# Fitting a nanobody to a Dialister universal stress protein

This site on the universal stress protein from Dialister asked a binder to satisfy two kinds of chemistry at once. Its helices, strands and connecting loop placed hydrophobic side chains beside glutamates, a lysine and other polar groups, so covering the greasy surface risked burying a charge without a partner.

Target sequence: METKKILVPVDGSEPANRAFHIALDLAAKDKAEVTLIDVVDANDMLYATSKVMISPEFYTTIKRKGKELITKLEKEIPESIPHSTEIHVGLPGQMIASVAKEGHFDLIIMGNSGKGALDAFVTGSVSQYVIHHANCPVMIVK

Starting nanobody: QVQLVESGGGLVQAEGSLRLSCLVSGDTSILFIMGWYRQAPGKQREFVARINFFDEKYYADSVRGRFTISKDNSKKTLYLQMGSLQPEDTAVYYCRLFFLGDYWGQGTQVTVSS

The two are predicted to dock like this:
Amino acid sequence: METKKILVPVDGSEPANRAFHIALDLAAKDKAEVTLIDVVDANDMLYATSKVMISPEFYTTIKRKGKELITKLEKEIPESIPHSTEIHVGLPGQMIASVAKEGHFDLIIMGNSGKGALDAFVTGSVSQYVIHHANCPVMIVK
Amino acid sequence: QVQLVESGGGLVQAEGSLRLSCLVSGDTSILFIMGWYRQAPGKQREFVARINFFDEKYYADSVRGRFTISKDNSKKTLYLQMGSLQPEDTAVYYCRLFFLGDYWGQGTQVTVSS
């Protein structure tokens, strides 16, 4: 099976960054396209909204922060590699699996995110959820 | 708990238009990611359109340019404006919400006659 569409979850961690670079190498070799996806964890949003009123400034800030990571990574993508980007708010594992299925992605390449103790109330890791629920191969990068 | 109720389906002739609505009720004040999916007889449910928290819109290739997704957070309502309808658009249309879970409506029938 020839790989044509690669989905790359990003979160600013080193494993996600290594996964991103591996995805670029594969895309160049296989002439595939890359989609970067950043999912703002809805649990983090719920904690923030319980402390702060929803305002236009809040919306703008969340969007800006999400775009900063994506924009930085986009600058590293060679012009020869077609790409797109998606920014969402939701449950990261569920969102990644849904986007991969709905966009007919051939491969997910993601970091073995070491989401820390601050995410202690989230059951299971994002990578573990994606491995169990994705409809396509998943490459985990340590 | 969250409930989704679709409306606006019906019978329409080819090249016609319909507007679907999806009312969200329950204990959510924020619509994170919502979408429309459809299932034709004998086929798997397929993605139609999605709108995220930032109002960014995504469409299946088969409906791009003909359908428009939108939402009204104050009314807790998701919309799908369907134009240039063809018989191939005949399906049950479902509303979906991603919010600390995966919620689906019961569906609304859209039938496009030739």
């Amino acid at each position: 099976m020839e790989t044509k569409k690669i989905l790359v979850p990003v979160d600013g961690s080193e494993p996600a960054n290594r996964a991103f670079h591996i995805a670029l190498d594969l895309a160049a070799k296989d002439k595939a396209e890359v989609t970067l996806i950043d999912v703002v964890d809805a649990n983090d949003m719920l904690y923030a909204t319980s402390k702060v009123m929803i305002s236009p400034e809040f919306y703008t800030t969340i969007k800006r922060k999400g775009k900063e990571l994506i924009t930085k990574l986009e600058k590293e993508i060679p012009e020869s590699i077609p790409h797109s980007t998606e920014i969402h708010v939701g449950l990261p594992g569920q969102m990644i699996a849904s986007v991969a299925k709905e966009g007919h992605f051939d491969l997910i390449i993601m970091g073995n995110s070491g989401k820390g103790a601050l995410d202690a109330f989230v059951t299971g890791s994002v990578s573990q959820y994606v491995i169990h629920h994705a409809n396509c191969p998943v490459m985990i990068v340590k | 708990q969250v409930q989704l109720v679709e409306s606006g389906g019906g019978l329409v002739q080819a090249e016609g238009s319909l507007r679907l609505s999806c009312l969200v009720s329950g204990d959510t004040s924020i619509l994170f990611i919502m979408g429309w999916y459809r299932q034709a007889p004998g086929k798997q449910r397929e993605f139609v359109a999605r709108i995220n928290f930032f109002d960014e819109k995504y469409y299946a290739d088969s409906v791009r340019g003909r359908f428009t997704i939108s939402k009204d957070n104050s009314k807790k309502t998701l919309y799908l404006q369907m134009g240039s309808l063809q018989p191939e658009d005949t399906a049950v249309y479902y509303c979906r919400l991603f919010f600390l879970g995966d919620y689906w409506g019961q569906g609304t029938q859209v039938t496009v006659s030739s």

Numbering runs sequentially along each chain rather than by an antibody scheme. All structures and binding verdicts came from computation, with nothing measured. Each variant was built on and compared with the reference, the best design up to that point.

## N52M/F54I/D102S

N52M/F54I/D102S was predicted to impair binding, and gave no reliable pose. In the nanobody's CDR2, N52 had hydrogen-bonded to the backbone of target I87, while F54 lay against target Y59, I62, K63, I87 and V89. CDR3's D102 had only grazed target Q94. Methionine lacks asparagine's amide, a plausible cost, though the changes were not separated.

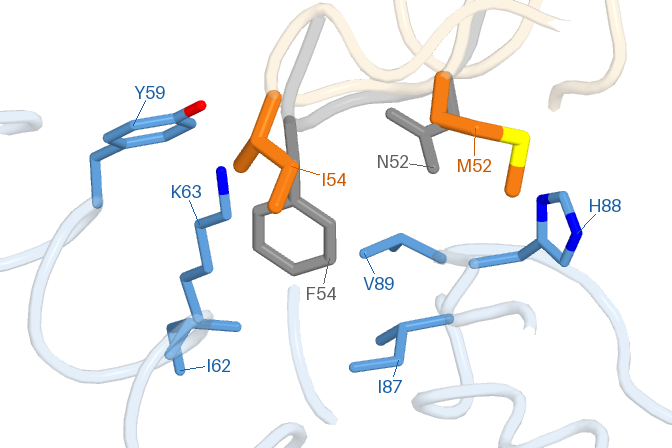
F54I and N52M laid onto the earlier pose near target Y59, I87, H88 and V89, with old side chains gray, new ones orange and target residues blue. Throughout, dashed lines are the polar contacts of just the one model drawn; the text goes by what most predictions agree on, which may be fewer bonds.

## I30K/F53P/Y58R

I30K/F53P/Y58R ranked lower and could not be placed with confidence. Nanobody I30 had rested on target I54, F53 on target M45, Y59 and V89, and Y58 on target E86 and H88. A charge at a hydrophobic contact, or a proline constraining CDR2, could have been responsible.

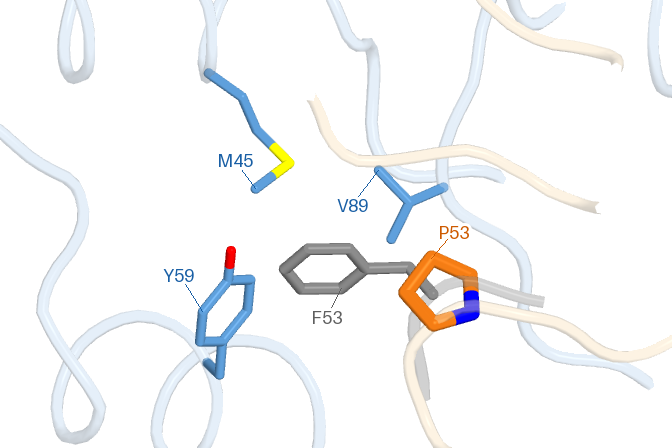
F53P beside target M45, Y59 and V89.

## Y58K

Y58K was predicted to improve binding and became the reference. The CDR2 tyrosine had packed against target E86 and H88, whereas the lysine only brushed E86. Contacts alone did not explain the gain, although a positive charge may have suited this acidic neighborhood.

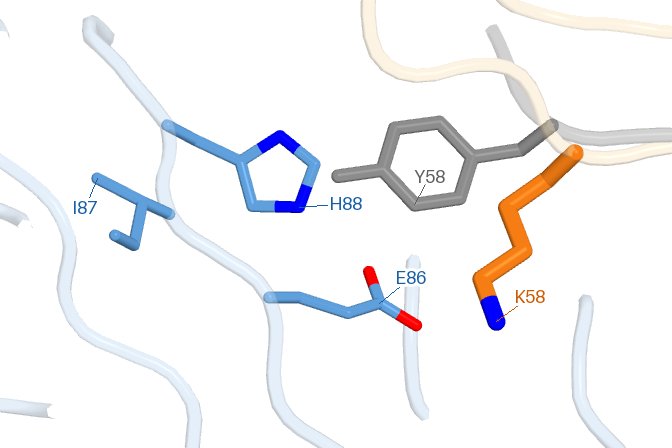
Y58K beside target E86, I87 and H88.

## S29Y/R50W/L100T

With S29Y/R50W/L100T, the ranking fell sharply and no dependable pose emerged. Nanobody R50 had formed salt bridges with target E86 and E102, which tryptophan cannot reproduce. Threonine also offered less hydrophobic surface where CDR3's L100 had met target L46. Nanobody S29 had lacked a steady contact, making the other two changes likelier causes.

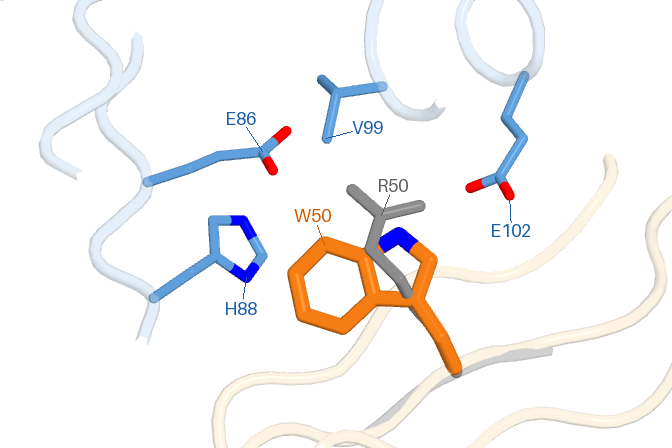
R50W laid onto the earlier pose near target E86, H88, V99 and E102.

## F98L/F99S

F98L/F99S ranked much higher, and both CDR3 changes were carried forward. Leucine kept the old ring's contacts with target Q94 and M95 but left target S98. Position 99 traded packing on target L46 for a backbone hydrogen bond with Q94. In CDR1, I30 gained target L46, and F32 left target M45 while gaining G90 and L91. Removing two bulky rings may have let the loops settle differently.

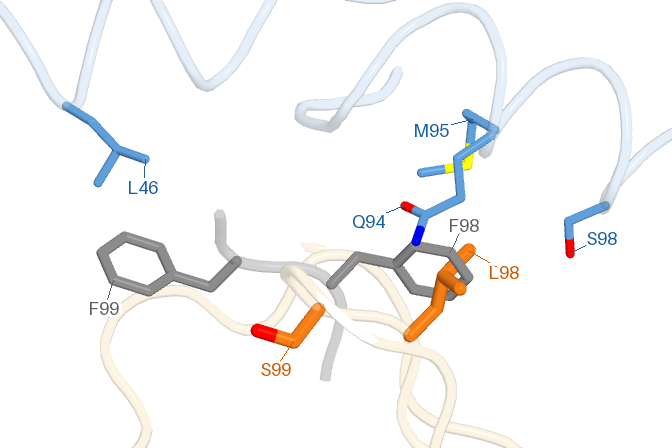
F98L and F99S near target L46, Q94, M95 and S98.

## F32A/N52Q

F32A/N52Q was predicted to impair binding severely, leaving the pose uncertain. Nanobody F32 had covered target A42, V89, G90, L91 and M95, far more than alanine could reach. Nanobody N52 had hydrogen-bonded to target H88 and the I87 backbone, and the longer glutamine may have misplaced that amide. Either loss could have sufficed.

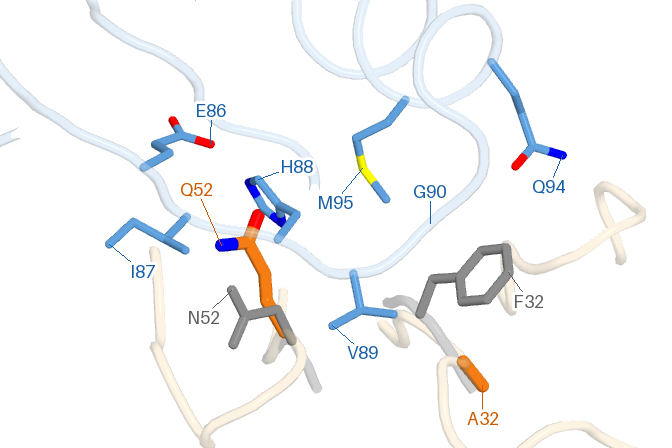
F32A and N52Q laid onto the earlier pose near target I87, H88, V89, G90 and M95.

## F54W/S99T

F54W/S99T ranked below the reference. Tryptophan kept the CDR2 ring's contacts and added target I62 and a hydrogen bond to the target Y59 backbone, while nanobody E56 gained a salt bridge with target K63. Threonine, however, lost serine's bond with target Q94, and CDR1 withdrew from target L46, L91 and M95. Those losses may have outweighed the gains.

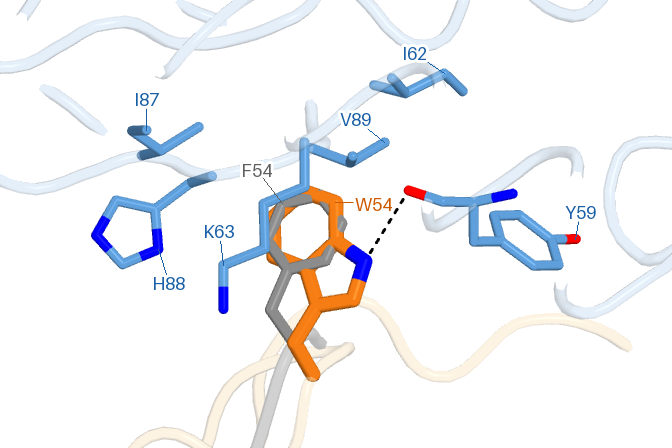
F54W among target Y59, I62, K63, I87, H88 and V89.

## F53Y/L98D

Predicted binding suffered greatly with F53Y/L98D, despite new hydrogen bonds. Tyrosine still packed on target Y59 and V89 and bonded to the target M53 backbone. Aspartate bonded to target Q94 but gave up leucine's packing on Q94 and M95. CDR1 gained target M53 and lost L46, L91 and M95. A carboxylate beside this partly hydrophobic helix may have been costly to bury.

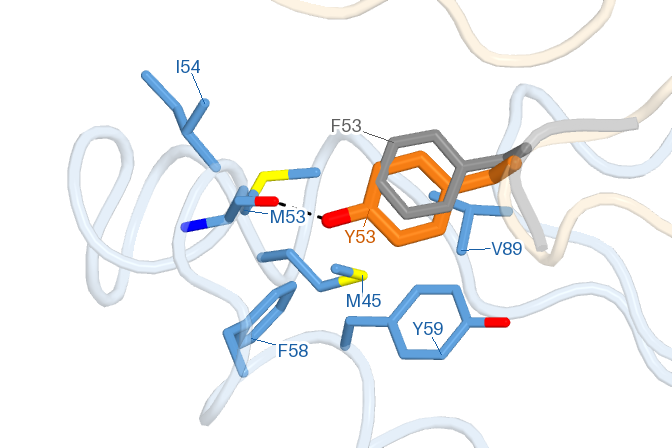
F53Y near target M45, M53, Y59 and V89.

## I30P/K58R

I30P/K58R ranked lower. Arginine turned lysine's faint contact with target E86 into a salt bridge, but proline scarcely reached target L46, where isoleucine had packed. Nanobody F32 also lost target L91 and M95, and nanobody S99 lost its bond with target Q94. The added ion pair apparently did not compensate.

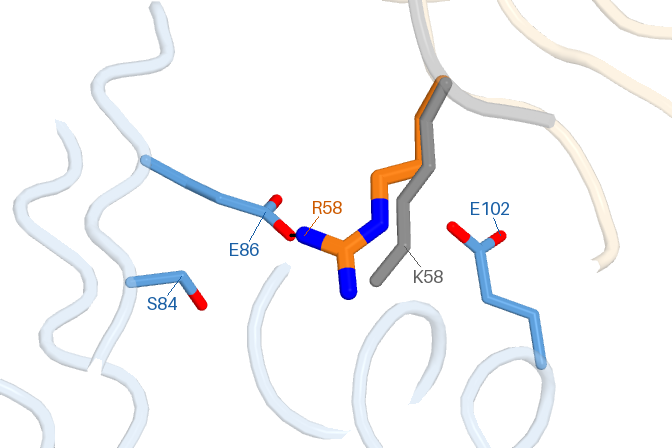
K58R near target S84, E86 and E102.

## R50Y/F53E/G101I

R50Y/F53E/G101I ranked far lower, with no trustworthy pose. Tyrosine removed the charge that had paired with target E86 and E102, and glutamate replaced a ring that had rested on target Y59 and V89. Both looked chemically unfavorable. Isoleucine also added bulk to CDR3 where glycine had just skimmed target Q94.

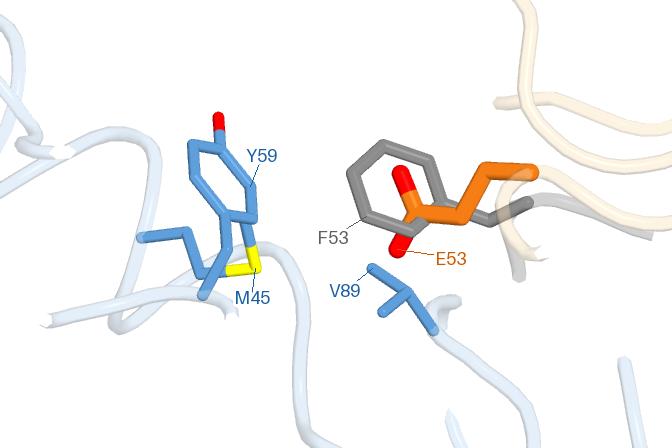
F53E laid onto the earlier pose near target M45, Y59 and V89.

## I30F/F32Y/K58R

I30F/F32Y/K58R was predicted to impair binding. Phenylalanine at 30 spread from target L46 to M45 and I54, and arginine again paired with target E86. Tyrosine at 32 kept target A42, V89 and G90 but lost L91 and M95, perhaps because its hydroxyl fitted poorly. Nanobody I33, Y37 and S99 also lost contacts with target H88, E102 and Q94, respectively.

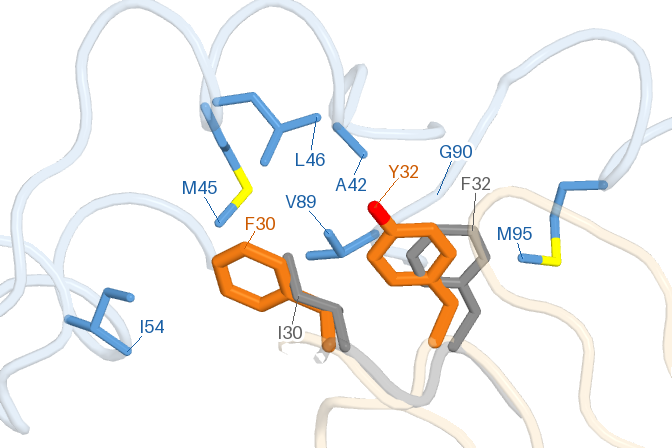
F32Y and I30F near target A42, M45, L46, I54, V89 and M95.

## I33L/F53V/L100F

I33L/F53V/L100F ranked higher and became the new reference. In CDR3, phenylalanine extended leucine's contact with target L91 to A42 and L46. Valine preserved CDR2's packing on target Y59 and V89, and CDR1's L33 kept target M95 while leaving H88. Nanobody E56 paired with target K63, although nanobody F32 and L98 lost target M95, and nanobody S99 lost its bond with target Q94. Wider hydrophobic coverage at position 100 was a plausible but unisolated explanation.

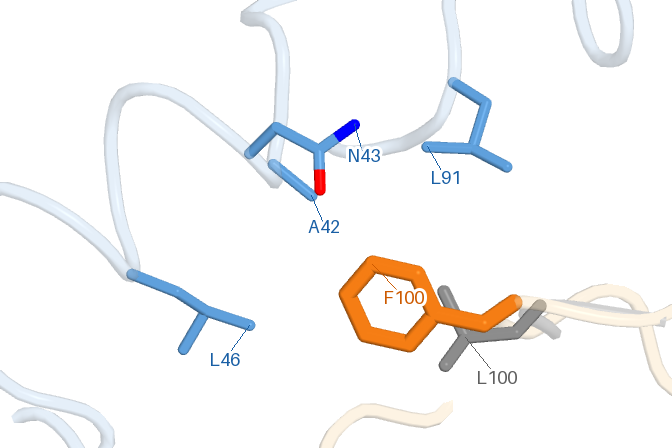
L100F near target A42, N43, L46 and L91.

## D55G

D55G left predicted binding essentially unchanged and was not kept. Neither residue made a steady contact from this CDR2 position, so the acid appeared dispensable.

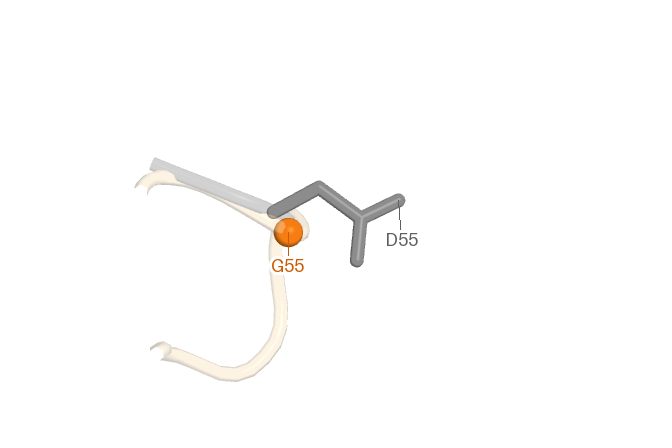
D55G, with no target residue close enough to draw.

## L31M/K57T

L31M/K57T ranked about level with the reference, which stayed in place. These CDR1 and CDR2 positions had no lasting contact with the target before or after.

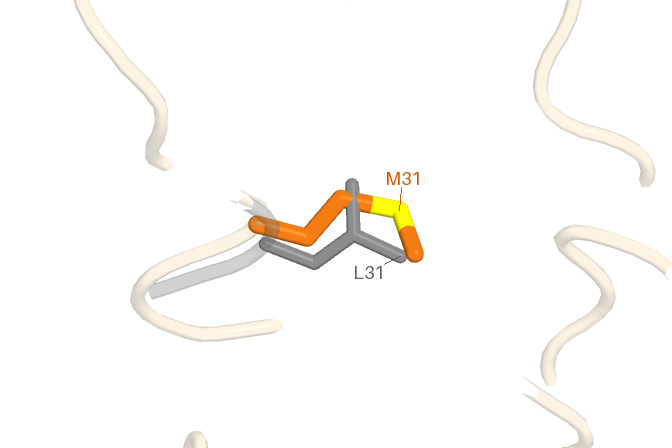
L31M, with no target residue near enough to show.

## F54I/L98I

F54I/L98I made little difference to the ranking and was set aside. Isoleucine at 54 held target Y59, K63 and I87 but lost H88 and V89, while position 98 still packed on target Q94. Nanobody L33 gained target H88, and nanobody E56 exchanged its salt bridge for a bond to the target I87 backbone. Nanobody F32 and R96 lost target L91 and S98, respectively. This tolerance suggested that F54I alone had not caused the earlier drop with N52M/F54I/D102S, though the background differed.

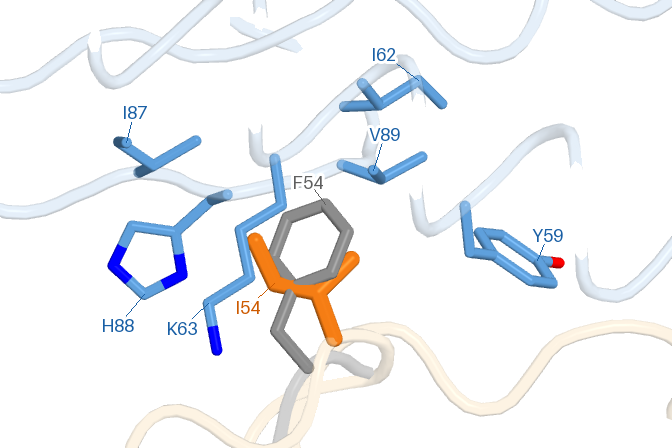
F54I among target Y59, K63, I87, H88 and V89.

## S29L

S29L had no clear effect on predicted binding and was not adopted. Like serine, leucine found no steady partner from this CDR1 position.

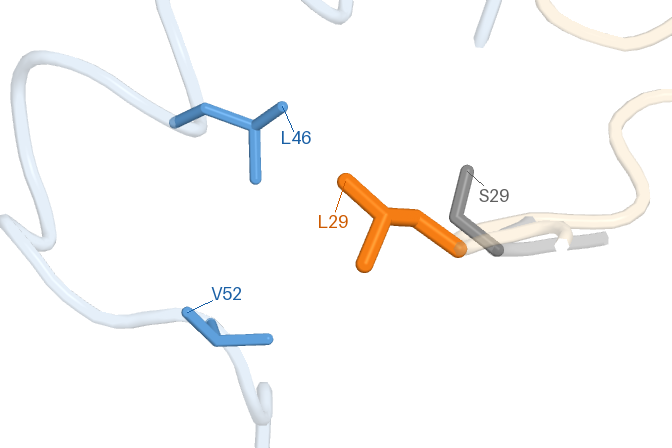
S29L near target L46 and V52.

## S29R

S29R ranked much the same as the reference, which was retained. Serine had made no steady contact and arginine only grazed target L46, suggesting a peripheral position.

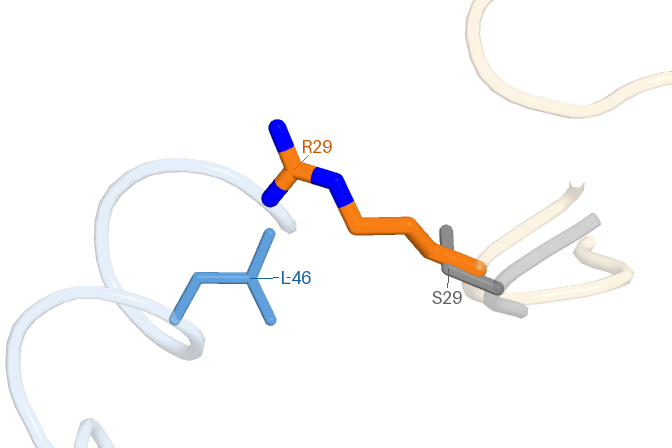
S29R near target L46.

## F32Y/N52H/F100L

F32Y/N52H/F100L was predicted to impair binding greatly, and its pose was unreliable. It altered F32's fit against target A42, V89, G90 and L91, replaced the amide bonded to target I87 and H88, and removed the CDR3 ring from target A42, L46 and L91. Disturbing neighboring hydrophobic contacts and a polar anchor together may have been too much.

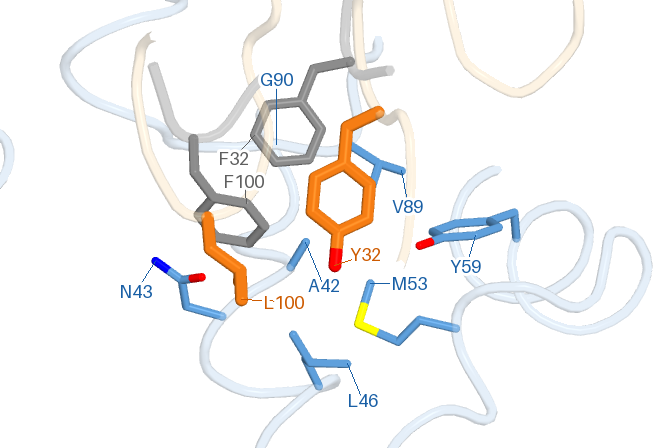
F32Y and F100L near target A42, L46, V89 and G90.

## What the predictions favored

The best design carried I33L/F53V/Y58K/F98L/F99S/L100F. It ranked far above the start and had a confidently predicted interface.

Final nanobody: QVQLVESGGGLVQAEGSLRLSCLVSGDTSILFLMGWYRQAPGKQREFVARINVFDEKKYADSVRGRFTISKDNSKKTLYLQMGSLQPEDTAVYYCRLLSFGDYWGQGTQVTVSS

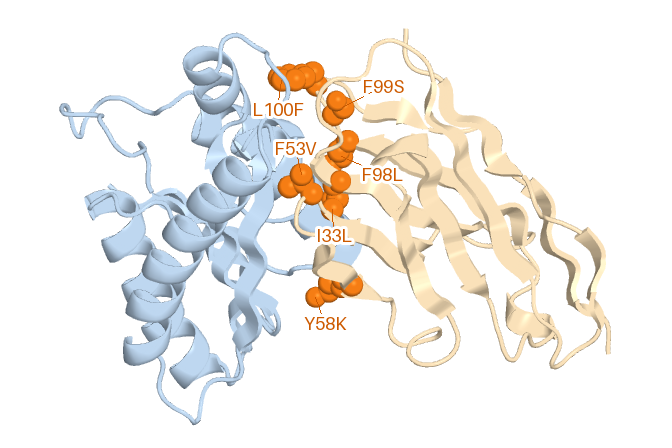
The final complex, with the target pale blue, the nanobody pale orange and side chains that differ from the start as orange spheres.

The predictions favored hydrophobic cover over target A42, L46, V89, G90, L91 and M95, supplied by nanobody I30, F32, L33 and F100. In CDR2, valine sufficed at 53 against target Y59 and V89, and either phenylalanine or isoleucine served at 54. In CDR3, leucine at 98 with serine at 99 was preferred to two aromatic rings.

The favored polar anchors were nanobody R50, bridging target E86 and E102, and N52, bonding to target I87 and H88. Every variant replacing either lost a reliable pose, although each carried other changes too. Lysine outranked tyrosine at nanobody position 58, while positions 29, 31, 55 and 57 tolerated substitution with little predicted effect.

The predictions argued against replacing F32 or putting charges at the nanobody's packing positions 30, 53 and 98, again on evidence from combined changes. An extra hydrogen bond or salt bridge did not rescue variants in which CDR1 lost its packing on target L91 and M95.